User: The target is a DUF4314 domain-containing protein.

Target sequence: MDAKIFNNLKIIYPVGTKVRLVKMDDPHPVPKGTLGTVIGVDDIGSLLVKWENGSCLNVLYGIDIVEKVK

Starting antibody Fv, numbered sequentially along each chain: VH: QVQLQQSGPRLVRPSQTLSLTCAISGDSISSSSALWSWIRQSPSRGLEWLGRTYYNSSWNNEYAVSVKSRITVNPDTSRNQFTLQLNSVTPEDTALYYCARLGILGRSAVFDYWGQGTLVTVSS VL: QSALTQPASVSGSPGQSITISCTGTSSNIGSNHPVTWYQQHPDKAPKVLLYYDSKRPSGVSSRFSGSKSGNTASLTISGLQAEDQADYHCSSSSTGTPRVFGGGTKLTVL

All structures and binding changes here are computed predictions, not measurements.

Is a candidate with asparagine in place of heavy Ala109 predicted to bind more strongly?

Advisor: No, predicted binding is comparable, so the starting design remains the current lead. Alanine, in CDR-H3, rests against target Ile44. Asparagine instead hydrogen-bonds to target Asn58, with the antibody docked differently, for no net benefit.

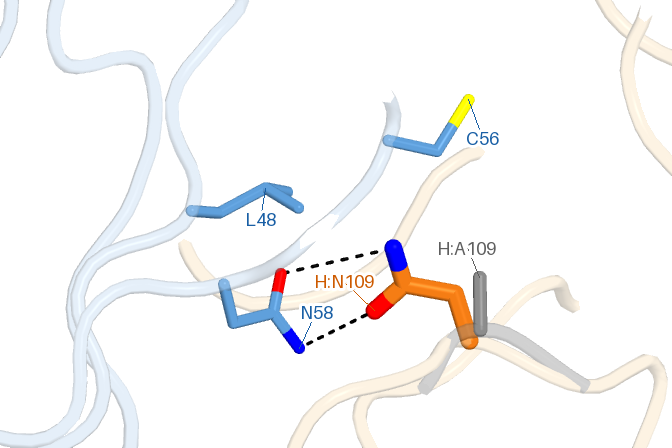
Asparagine (orange) in place of heavy Ala109 (gray, overlaid on the new pose), with target Leu48, Cys56 and Asn58 (blue). Dashes in these pictures mark polar contacts in a single prediction; some don't hold up in repeat predictions, and the text doesn't count them.

User: How does histidine in place of heavy Leu35, plus tyrosine in place of light His33, stack up against the current lead?

Advisor: Far behind it in predicted binding. The original leucine grazes target Asp43, and light His33 lies against target Leu48. The candidate cannot be placed reliably, and neither replacement can be singled out.

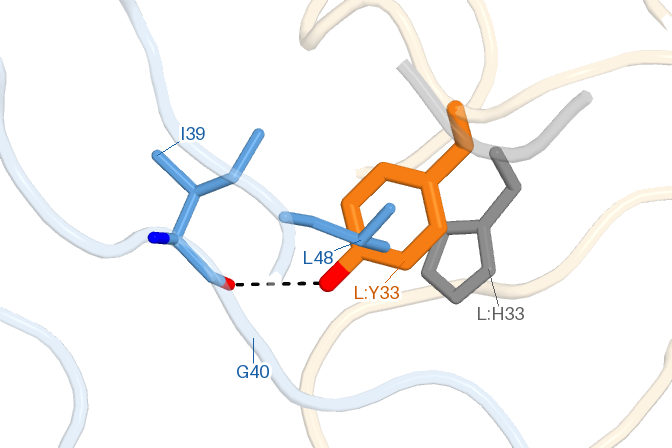
Tyrosine in place of light His33, with target Ile39, Gly40 and Leu48.

User: If the binder carried asparagine in place of heavy Arg107, would binding get stronger?

Advisor: No, it is predicted to weaken sharply. This CDR-H3 arginine forms salt bridges with target Asp26 and Asp64, hydrogen-bonds to Asn58 and the Asp25 backbone, and presses against Met24 and Leu60. Asparagine yields no dependable pose, probably because it lacks both the reach and the charge.

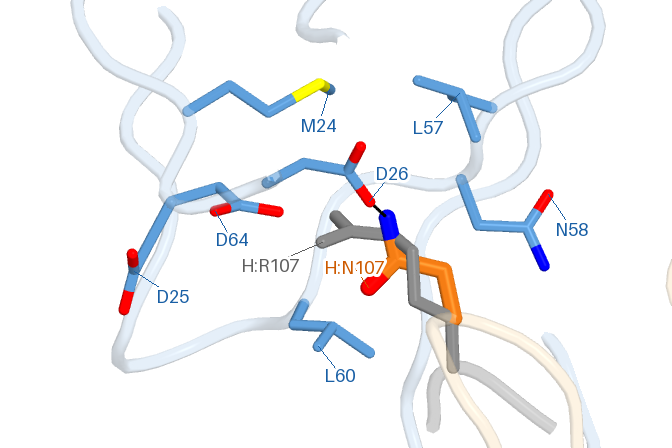
Asparagine in place of heavy Arg107, with target Met24, Asp26, Asn58, Leu60 and Asp64.

User: I'm thinking about leucine in place of light His33. Worth it?

Advisor: Probably not; binding is predicted to fall. Histidine, in CDR-L1, sits against target Leu48, while leucine leaves the docking uncertain. A hydrophobic side chain alone apparently cannot stand in for the flat, polar ring.

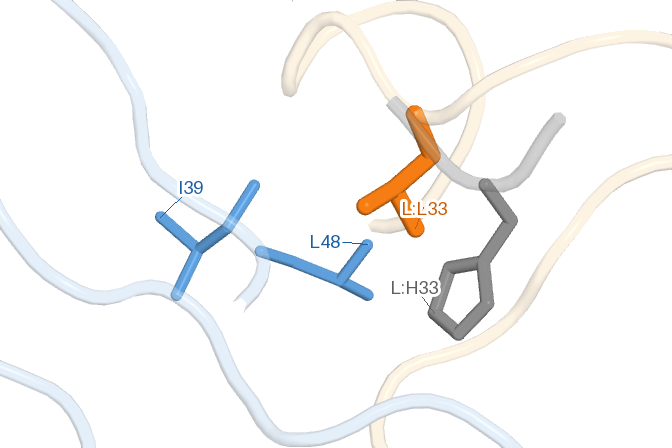
Leucine in place of light His33, with target Ile39 and Leu48.

User: Is the version with glycine in place of heavy Leu102 and leucine in place of light Arg99 a better binder?

Advisor: No, it is predicted to be much poorer. Heavy Leu102 brushes target Asp43, and light Arg99 forms a salt bridge with it. No convincing complex emerges for the candidate. Losing the charge pair is a plausible cause, though the glycine may contribute.

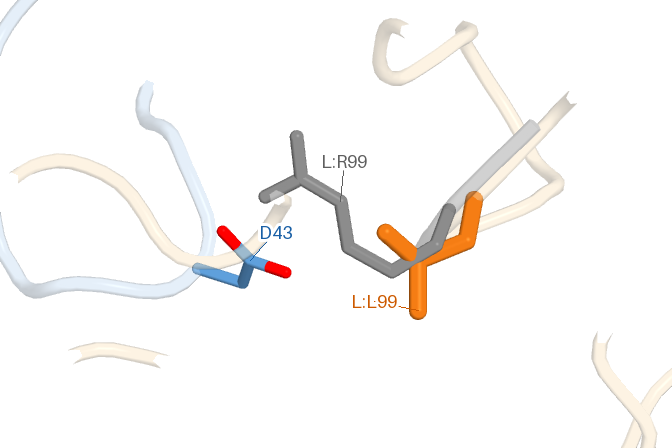
Leucine in place of light Arg99, overlaid on the earlier pose, with target Asp43.

User: Evaluate glycine in place of light Ser31: better, worse or equivalent?

Advisor: Better, by prediction, and it becomes the current lead. Both residues only skim target Ile39 and Leu48. Elsewhere, heavy Arg107 gains packing against target Asp26, and light Tyr52 loses a hydrogen bond to target Asn58. These contacts do not clearly explain the gain; glycine may let CDR-L1 settle more comfortably.

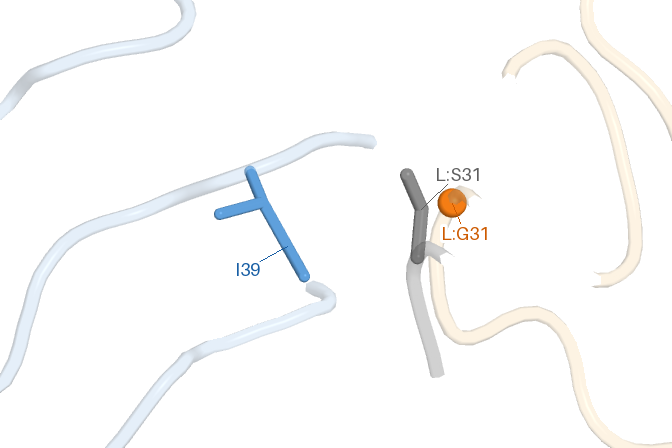
Glycine in place of light Ser31, with target Ile39.

User: Is histidine in place of heavy Asn56, with tryptophan in place of heavy Ser108, predicted to strengthen binding?

Advisor: No, predicted binding is far weaker. The asparagine lies against target Met1 and Asp2, and the serine just reaches target Ile44. Tryptophan may crowd the interface, but without a trustworthy pose the cause stays open.

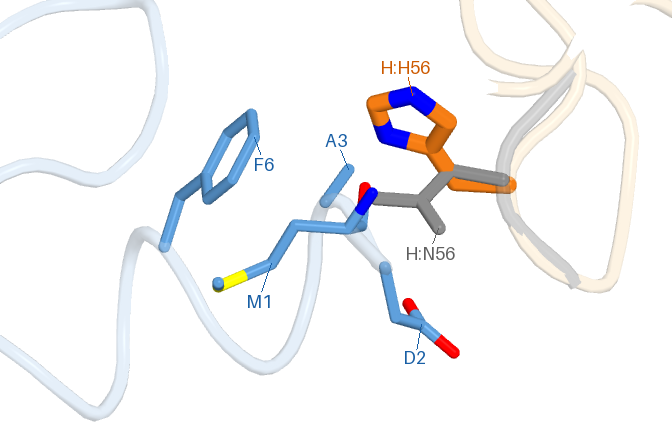
Histidine in place of heavy Asn56, overlaid on the earlier pose, with target Met1, Asp2, Ala3 and Phe6.

User: How does arginine in place of light Tyr52 compare with the current lead?

Advisor: It falls behind in the predictions. This CDR-L2 tyrosine hydrogen-bonds to the backbone of target Cys56 and Asn58, whereas arginine only leans on target Leu57. Heavy Arg107 also loses a hydrogen bond to target Asn58. New contacts elsewhere, with target Ile44 and Val41, apparently do not compensate.

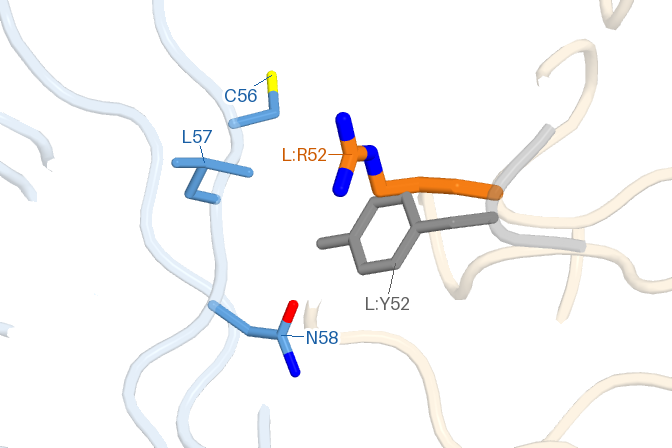
Arginine in place of light Tyr52, with target Cys56, Leu57 and Asn58.

User: With arginine in place of light Ser93 and histidine in place of light Arg99, would binding get stronger?

Advisor: No, it is expected to weaken greatly. The serine sits at the edge of target Asp42 and Asp43, while light Arg99 pairs with Asp43. The candidate has no reliable pose, which suggests that a nearby arginine does not readily substitute for that salt bridge.

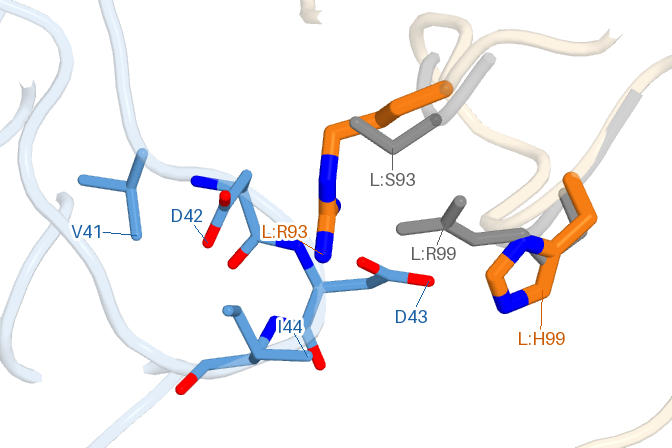
Arginine in place of light Ser93 and histidine in place of light Arg99, overlaid on the earlier pose, with target Asp42 and Asp43.

User: Is arginine in place of light Lys55 worth it?

Advisor: Probably, yes. A gain in binding is predicted, making this the current lead. Lysine has no lasting contact with the target, but arginine forms a salt bridge with target Asp26. Both are positive, so the advantage likely comes from arginine's longer reach and broad guanidinium group.

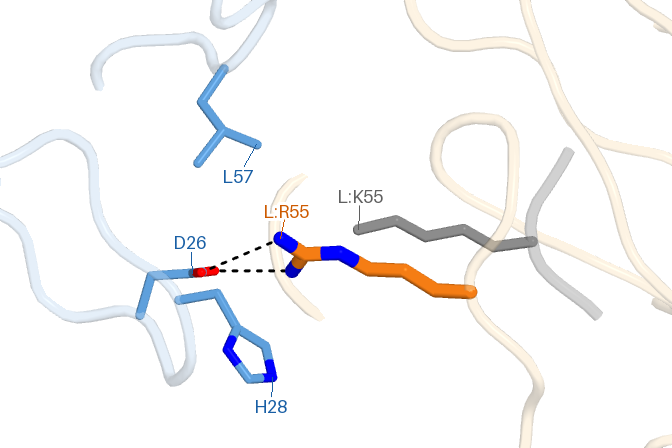
Arginine in place of light Lys55, with target Asp26, His28 and Leu57.

User: Do lysine in place of heavy Asn56 and leucine in place of heavy Ile104 make a better binder?

Advisor: Yes, it is modelled as the better binder, and both replacements join the current lead. The contacts do not explain why. Asparagine's hydrogen bonds to the backbone of target Met1 and Asp2 disappear, lysine finds no steady partner, and leucine touches target Ile44 less than isoleucine does. Neither replacement can take the credit alone.

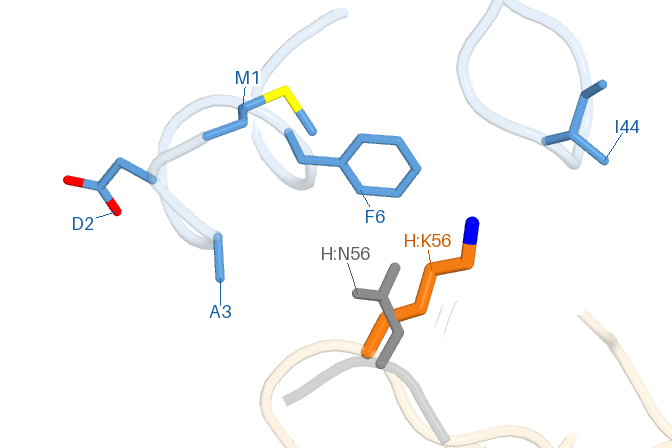
Lysine in place of heavy Asn56, with target Met1, Asp2, Ala3, Phe6 and Ile44.

User: Evaluate aspartate in place of heavy Gly106 with leucine in place of light Asn32.

Advisor: A worse binder, as computed. Aspartate, like glycine, only grazes target Leu60. Leucine keeps asparagine's packing against target Ile39 and Cys56 and adds Lys50, but loses the hydrogen bond to the Val49 backbone. That loss, or extra negative charge near an acidic surface, may outweigh the contacts gained elsewhere.

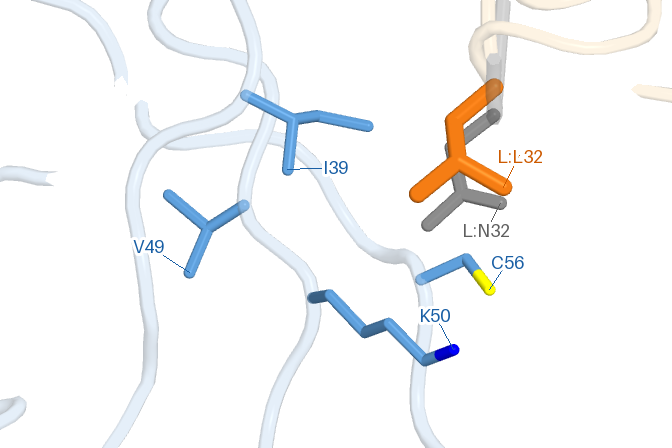
Leucine in place of light Asn32, with target Ile39, Val49, Lys50 and Cys56.

User: Is a candidate with tryptophan in place of light Tyr52 predicted to bind more strongly?

Advisor: No, it is predicted to bind far more weakly. Tryptophan covers target Cys56, Leu57 and Asn58 but makes none of tyrosine's backbone hydrogen bonds, and light Pro98 loses its packing against target Asp43. A larger ring seems a poor exchange for the hydroxyl.

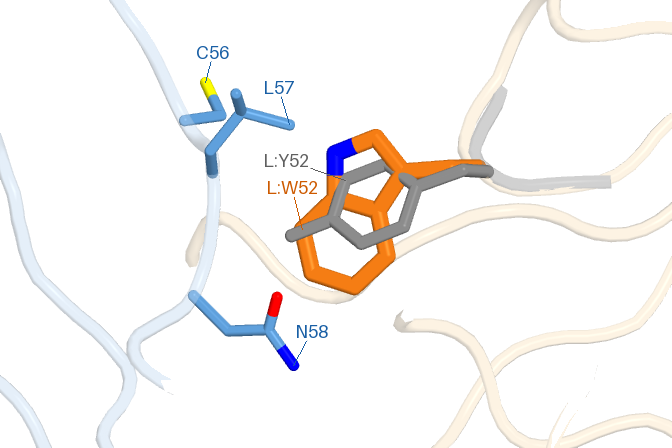
Tryptophan in place of light Tyr52, with target Cys56, Leu57 and Asn58.

User: How does tryptophan in place of light Gly31, plus glutamine in place of light Tyr52, stack up?

Advisor: Far behind the current lead in modelled binding. Tryptophan settles against target Ile39, which glycine hardly reaches, but glutamine only skims target Cys56 through Asn58, without tyrosine's hydrogen bonds. Heavy Arg107 also loses some contact with target Asp26 and Asn58. Either replacement could contribute.

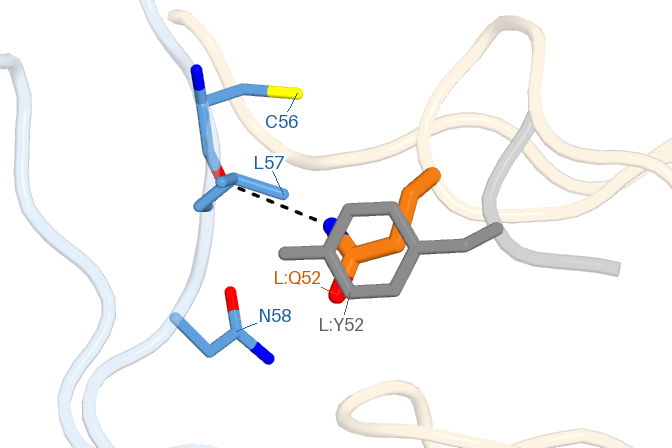
Glutamine in place of light Tyr52, with target Cys56, Leu57 and Asn58.

User: If the binder carried isoleucine in place of heavy Ala109 and histidine in place of light Asn32, would binding strengthen?

Advisor: No, a large drop is predicted. Isoleucine keeps alanine's contact with target Ile44 and adds Asp43, while light Pro98 loses its own packing there. Histidine touches target Lys50 and Cys56 but gives up asparagine's Ile39 contact and Val49 hydrogen bond. Crowding and the lost bond are both possible causes.

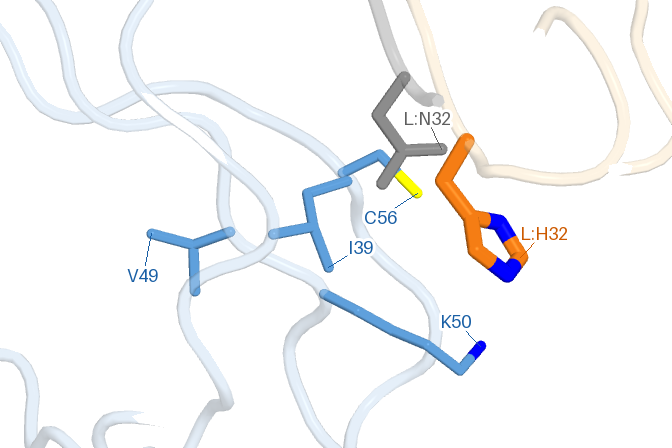
Histidine in place of light Asn32, with target Ile39, Val49, Lys50 and Cys56.

User: What about glutamine in place of heavy Ser108? Worth it?

Advisor: Probably not; binding is predicted to fall steeply. Neither residue holds a steady target contact, so the effect looks indirect. Light Asn32 loses its hold on target Ile39 and Val49, and light His33 on target Leu48, although light Tyr52 gains a hydrogen bond to target Asn58.

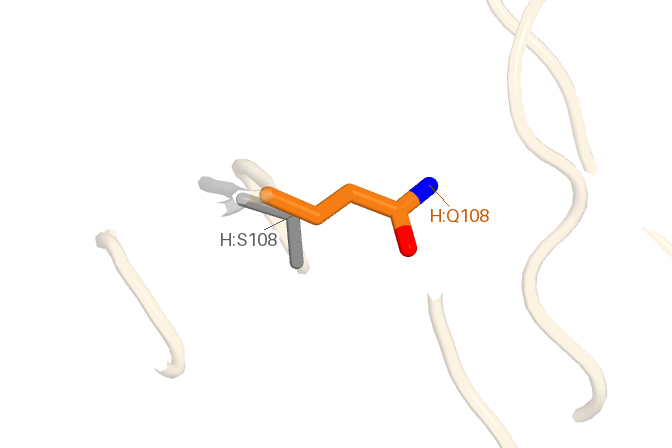
Glutamine in place of heavy Ser108, with no target residue close enough to show.

User: Is the version with tyrosine in place of light Arg99 a better binder than the current lead?

Advisor: No, it is a much poorer one by prediction. The CDR-L3 salt bridge to target Asp43 vanishes, and tyrosine finds no stable partner. Light Pro98 also slips from Asp43, and light Asn32 loses its bond to target Val49. This lone replacement supports a need for arginine's charge here.

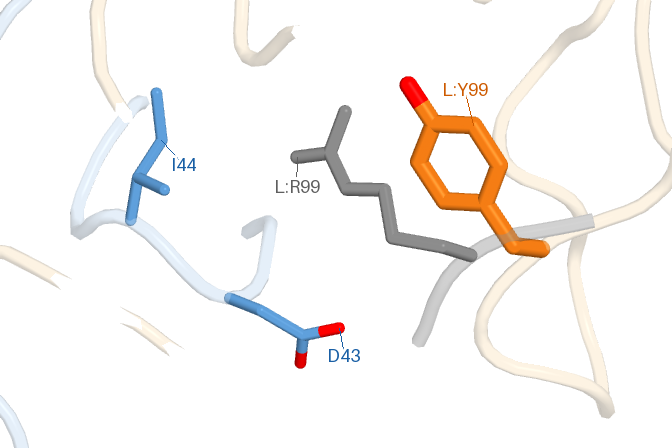
Tyrosine in place of light Arg99, with target Asp43 and Ile44.

User: Evaluate phenylalanine in place of light Tyr52 with threonine in place of light Arg55: better, worse or equivalent?

Advisor: Far worse in predicted binding. Phenylalanine still meets target Leu57 but lacks the hydroxyl for tyrosine's backbone hydrogen bonds, and threonine drops the salt bridge to target Asp26. The pose also shifts. Both losses probably matter, though their shares cannot be separated.

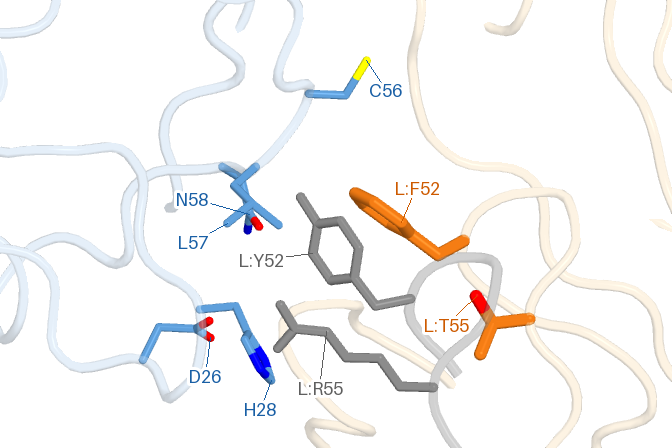
Phenylalanine in place of light Tyr52 and threonine in place of light Arg55, with target Asp26, Cys56, Leu57 and Asn58.

User: Which design is best overall, and what does this target want?

Advisor: The best carries light Gly31 and Arg55 with heavy Lys56 and Leu104. It is predicted to bind far better than the start, with a confidently modelled interface.

Final sequence: VH: QVQLQQSGPRLVRPSQTLSLTCAISGDSISSSSALWSWIRQSPSRGLEWLGRTYYKSSWNNEYAVSVKSRITVNPDTSRNQFTLQLNSVTPEDTALYYCARLGLLGRSAVFDYWGQGTLVTVSS VL: QSALTQPASVSGSPGQSITISCTGTSSNIGGNHPVTWYQQHPDKAPKVLLYYDSRRPSGVSSRFSGSKSGNTASLTISGLQAEDQADYHCSSSSTGTPRVFGGGTKLTVL

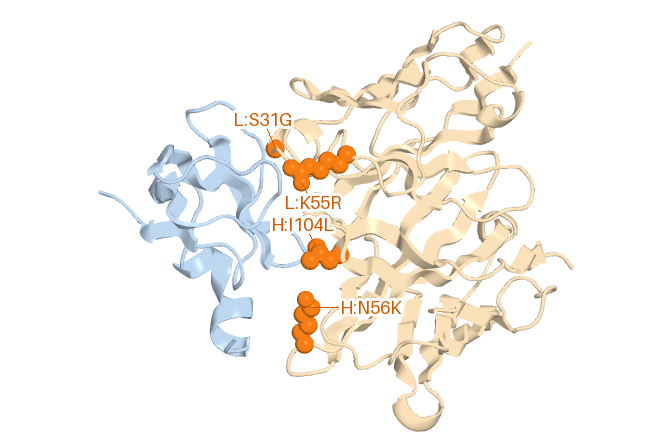
The final complex, with the target pale blue, the binder pale orange and side chains that differ from the start as orange spheres.

The predictions favor arginines facing the target's aspartates: heavy Arg107 at Asp26 and Asp64, light Arg55 at Asp26, and heavy Arg52 and light Arg99 at Asp43. They also favor side chains that hydrogen-bond to the target's backbone, namely light Tyr52 at Cys56 and Asn58, and light Asn32 at Val49. Modest packing completes the interface, with light His33 against target Leu48, light Pro98 against target Asp43 and heavy Ala109 against target Ile44.

Small residues fare best at light 31 and heavy 108. The predictions argue against enlarging heavy Ser108, removing the interface arginines, or trading backbone hydrogen bonds for more hydrophobic bulk.